Mutations in a minibinder against the spore protease YyaC

The target is the spore protease YyaC from Bacillota.

Target sequence: MPKGLRVSVDDALAAQKLGHSLWHDIRHLAPASHRLVALCIGSDRSTGDALGPLTGSFLEELACPQLKVMGTLAQPVHATNLENMMASLQTEPGKPCVIAIDACLGRLESVGKIALSAGALNPGAGVNKELPPVGDYNIVGIVNVSGFMEHLVLQNTRLHLVYRMANIIADAIATLCYRLATSYPAAGQGTRP

Starting binder sequence: RKLTEEERVEKRKEIAEKFMKSKGFKGKLRISKRTKAIFIILDGDQDMSDEEYEELYRLLARV

All structures and effects described here are computed, and none has been confirmed by experiment.

With I38M+F39H, predicted affinity falls relative to the starting binder, which remains the reference. Both sites lie in the binder's second strand. H39 keeps the contacts of F39 with target A15, Q16, D171 and T175 and adds hydrogen bonds to the last two, but M38 loses the backbone hydrogen bond to target Q16. The new polar bonds may not repay that loss and the cost of burying histidine.

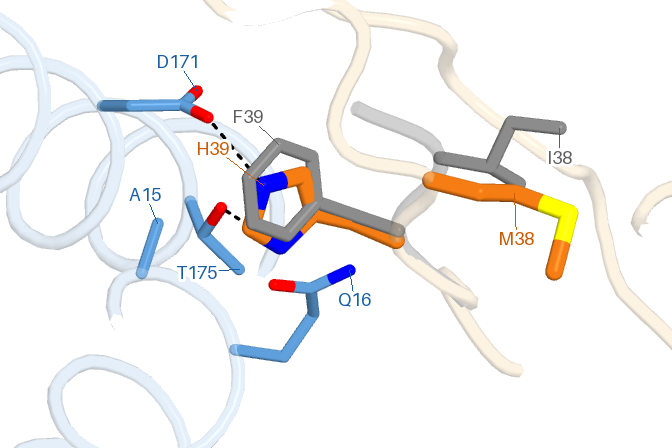
I38M+F39H near target A15, Q16, D171 and T175, with old side chains in gray, new ones in orange and target residues in blue. Each close-up shows one of several predicted models, with close polar atoms joined by dashes; only those that persist from model to model count as bonds in the text.

A37D+Y57A leaves predicted affinity about the same and is not kept. In the binder's second helix, A57 still meets target L13 but no longer reaches Q16. In the second strand, D37 sits near the like charge of target D171, which gains a salt bridge from binder R30. Gains and losses may roughly cancel.

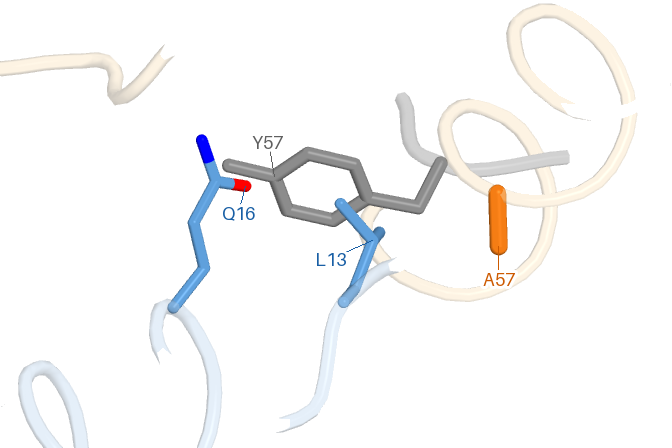
Y57A with target L13 and Q16.

For R34Q+L42I, predicted affinity decreases sharply. R34, in a binder loop, lies against target F58 and N167 and forms a salt bridge with E61, whereas the shorter, neutral Q34 keeps only contact with N167. At position 42 in the second strand, isoleucine loses the backbone hydrogen bonds to target R179 and T182, and the binder moves on the target. Either loss could account for the drop.

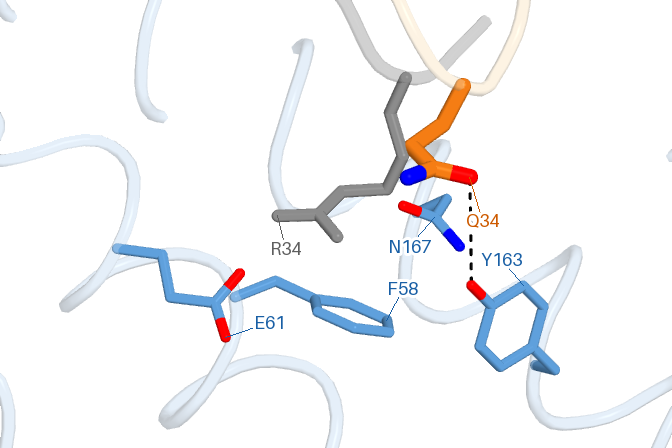
R34Q with target F58, E61, Y163 and N167.

R30K+Y53F is expected to enhance affinity and becomes the reference. K30, in the binder's first strand, rests against target Y178 as the arginine did. F53, in the second helix, keeps the tyrosine's contacts with target Q16 and H20 and adds K17. A ring without a hydroxyl may sit more easily against the nonpolar parts of these helical side chains, although neither mutation is tested alone.

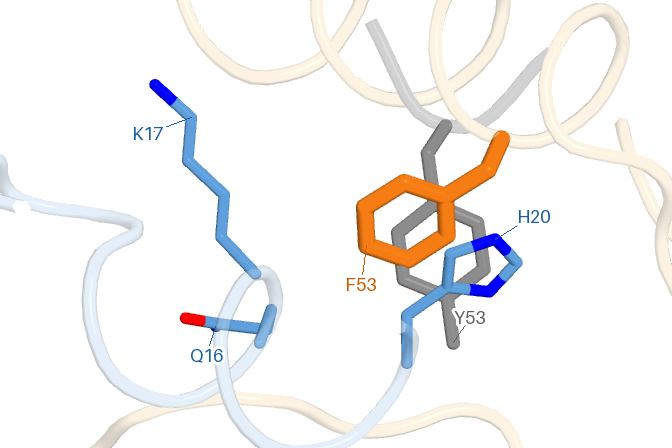
Y53F with target Q16, K17 and H20.

F39Y+D43R lowers predicted affinity steeply. Y39 hydrogen bonds to target D171 and leans toward A174 and Y178, leaving A15 and Q16. The binder is displaced, and its I38 loses the backbone bond to target Q16. The loop mutation D43R makes little contact but reverses a charge near target R179, so both the added hydroxyl and the new positive charge are plausible causes.

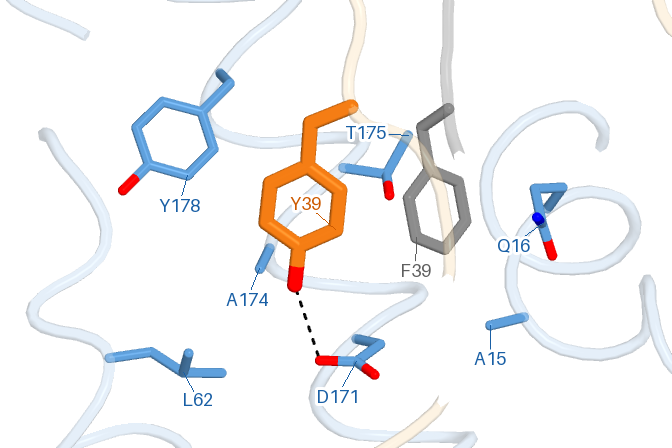
F39Y with target A15, Q16, D171, A174, T175 and Y178.

With F39Q+M48F, predicted affinity decreases. Q39 only grazes the target surface that the phenylalanine covered, and nearby binder I41 loses contact with target T175. F48, in a loop, is as peripheral as the methionine it replaces. A flexible amide probably fills the site at position 39 less well than a hydrophobic ring.

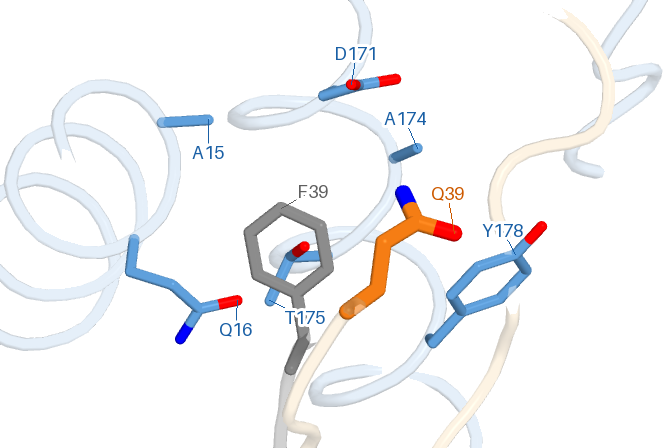
F39Q with target A15, Q16, D171, A174, T175 and Y178.

A37D+D43V is expected to reduce affinity greatly. The complex cannot be modelled reliably, and both original residues made only marginal contacts, so contacts do not explain the result. D37 would bring an acid near target D171, but it was tolerated alongside Y57A. This casts some suspicion on removing binder D43, which lies near the positive charge of target R179.

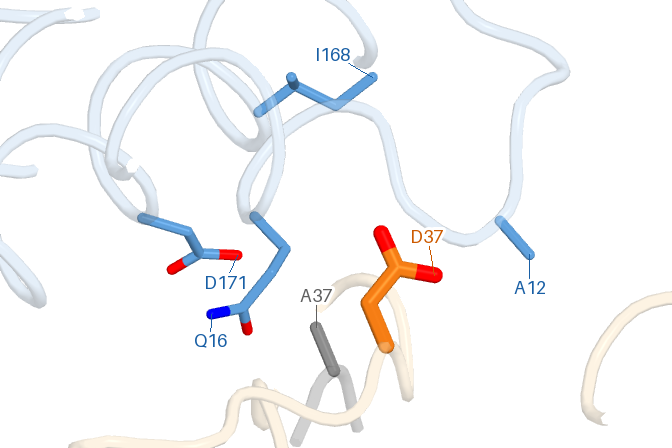
A37D with target A12, Q16, I168 and D171.

For F53Y+L60M, predicted affinity falls. The restored tyrosine hydrogen bonds to target H20 but gives up Q16 and K17, and binder I38 loses its backbone bond to Q16. M60, farther along the second helix, makes closer contact with target L13 than the leucine did. The result is consistent with a preference for phenylalanine at position 53, though L60M may contribute.

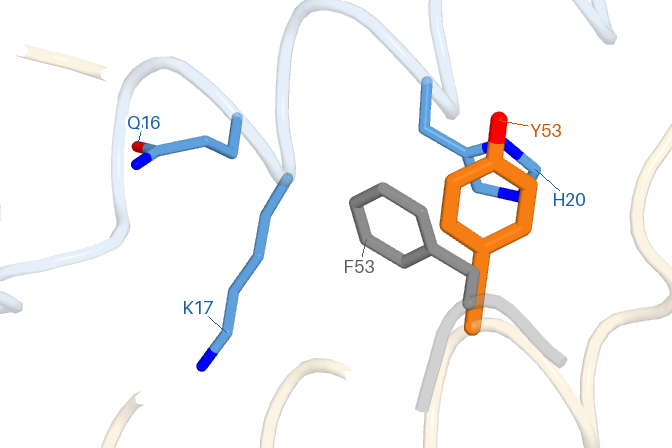
F53Y with target Q16, K17 and H20.

R34F+Y57R brings a large decrease in predicted affinity. F34 lies against target F58, E61 and N167 but cannot form the salt bridge with E61, and a new one from binder K33 does not rescue the variant. R57 keeps contact with target L13 while placing a positive charge near K17. Both changes appear to worsen the match of charges.

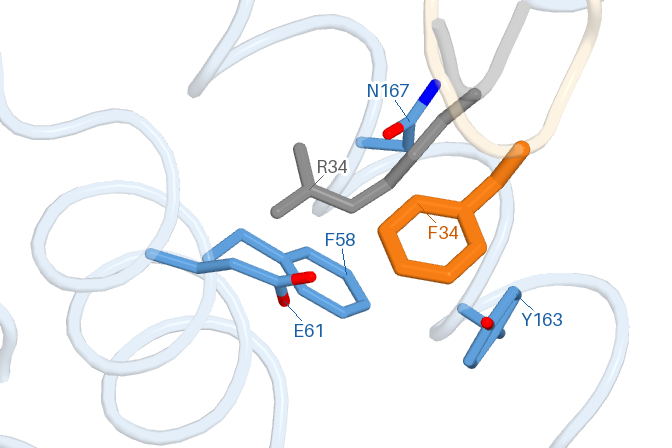
R34F with target F58, E61, Y163 and N167.

With F39L+A61L, predicted affinity falls. The smaller L39 only brushes target D171, A174 and T175, and loses the ring's contacts with A15 and Q16. L61, near the end of the binder's second helix, finds no lasting contact with the target. In this variant, nothing appears to replace the lost packing.

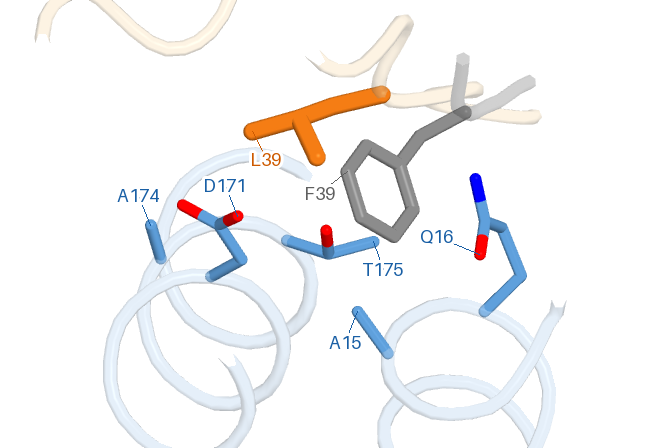
F39L with target A15, Q16, D171, A174 and T175.

R34L+L42S is expected to reduce affinity substantially. L34 fits against target F58, L62, N167 and D171 but, like glutamine and phenylalanine, lacks the salt bridge to E61. S42 loses the backbone hydrogen bonds to target R179 and T182. Hydrophobic contact at position 34 seems a poor substitute for charge, although each replacement of R34 comes with another potentially harmful mutation.

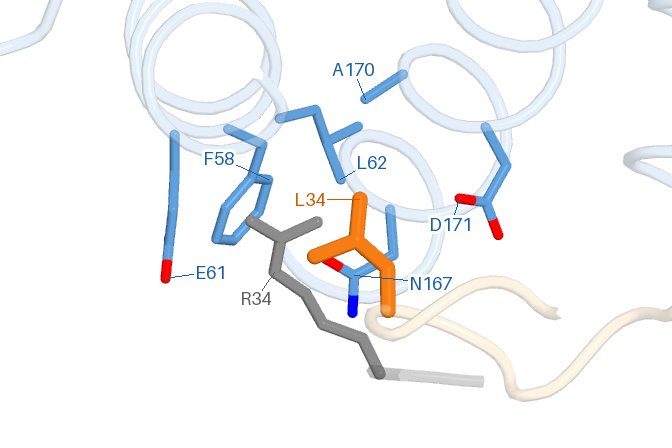
R34L with target F58, E61, L62, N167, A170 and D171.

With F39L+Y57I, predicted affinity rises, and this variant becomes the reference, retaining K30 and F53. I57 keeps contact with target L13 and trades Q16 for K17, where a compact hydrocarbon can meet the lysine's aliphatic stem without repulsion. L39 rests against target D171 alone, while binder L42 gains contact with target R179. Because F39L fared worse with A61L on the same background, Y57I is the likelier source of the gain, alone or together with L39.

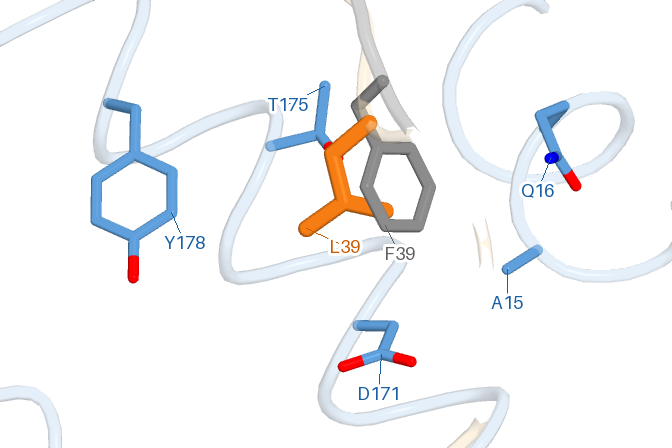
F39L with target A15, Q16, D171, T175 and Y178.

For I41F+F53R, predicted affinity drops markedly. In the second strand, the bulkier F41 keeps target T175 and Y178 but exchanges R179 for A174. R53 leaves target Q16 and H20 for L13 and K17. The binder settles in a different position, and its S32 and T35 lose their hydrogen bonds to target D171. Extra bulk at 41 and a positive charge beside target K17 could each disturb the fit.

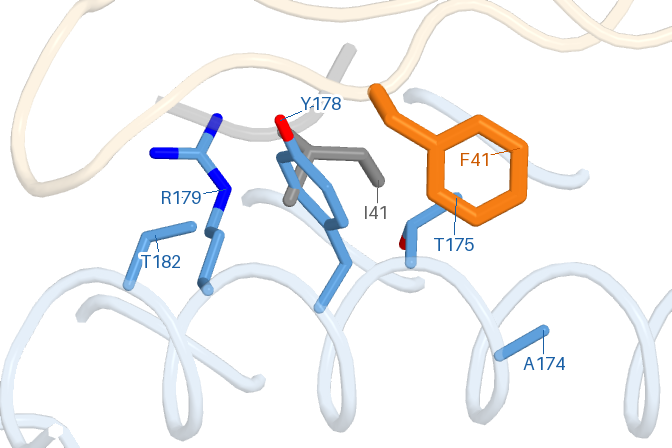
I41F with target A174, T175, Y178, R179 and T182.

L42T+D47P decreases predicted affinity considerably. T42 loses both the packing and the backbone hydrogen bond that leucine made with target R179, and P47, in the loop that follows, cannot keep the aspartate's salt bridge with target R27. The binder shifts, and its I41 pulls away from target T175 and R179. Binder D50 pairs with R27 instead, apparently without making up the loss.

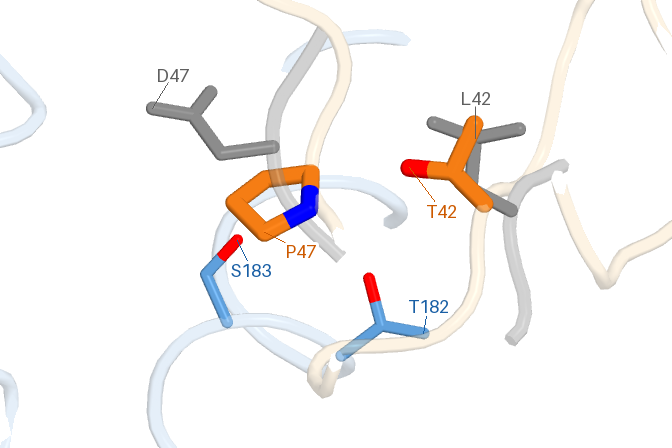
L42T+D47P with target T182 and S183, the old binder laid onto the new pose.

With A37I+D47N, predicted affinity falls steeply. I37 makes fuller contact with target A15, Q16 and D171 than alanine did, while the neutral N47 leaves target R27 and hydrogen bonds to S183. The binder again moves, losing the contacts of K30 with target Y178 and of I41 with target T175 and R179. The resemblance to the previous variant suggests that the charge of D47 helps hold the loop, though the larger I37 could also push the strand aside.

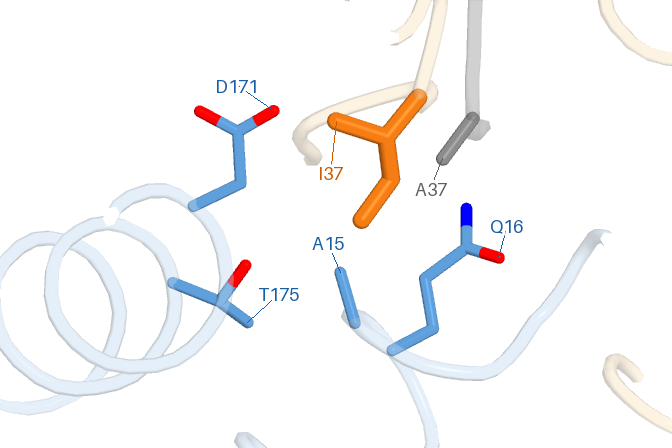
A37I with target A15, Q16, D171 and T175.

L39M+F53K is expected to reduce affinity sharply, and no dependable model of the complex emerges. Lysine would replace the ring lying against target Q16, K17 and H20 with a flexible, positive side chain, as arginine did earlier. That mismatch is a plausible cause, but the new contacts are unknown and an effect of M39 cannot be excluded.

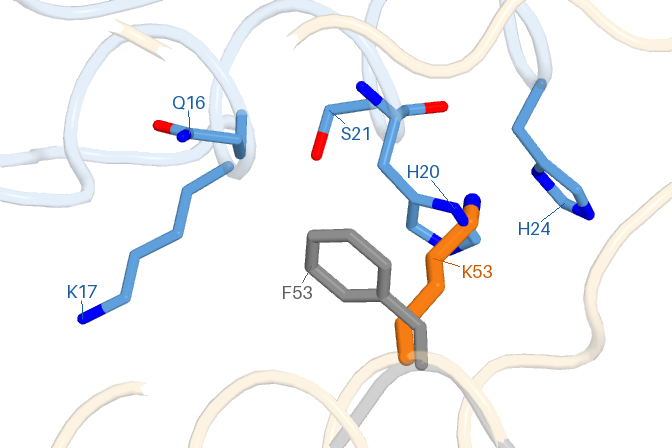
F53K with target Q16, K17, H20, S21 and H24, the variant laid onto the earlier design's pose.

The best design overall carries R30K+F39L+Y53F+Y57I. Its predicted affinity is far higher than that of the starting binder, and its interface is modelled with confidence.

Final binder sequence: RKLTEEERVEKRKEIAEKFMKSKGFKGKLKISKRTKAILIILDGDQDMSDEEFEELIRLLARV

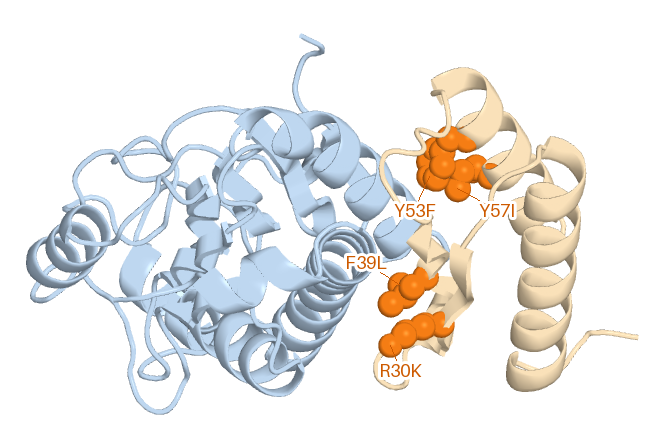
The final complex, with the target in pale blue, the binder in pale orange and the side chains that differ from the start as orange spheres.

Since every mutation comes in a pair, preferences at single positions are inferences. Against the target helix bearing Q16, K17 and H20 and the adjacent L13, the predictions favor nonpolar side chains, with phenylalanine at binder position 53, isoleucine at 57 and leucine at 60. They disfavor positive charges at 53 or 57, close to target K17.

Along the binder's second strand, the predictions favor keeping I38, I41 and L42, which supply backbone hydrogen bonds to target Q16 and R179 and packing against T175, Y178 and R179. Position 39 does best with phenylalanine or, alongside I57, leucine. Polar side chains at 39, a ring at 41, and small or beta-branched residues at 42 all accompany lower predicted affinity.

Around this core, the favored design pairs binder R34 with target E61 and D171, and binder D47 with target R27. It also keeps hydrogen bonds from binder S32 and T35 to target D171, K30 against target Y178, and an aspartate at 43. The predictions argue against trading the charges at 34, 43 or 47 for additional packing or hydrogen bonds.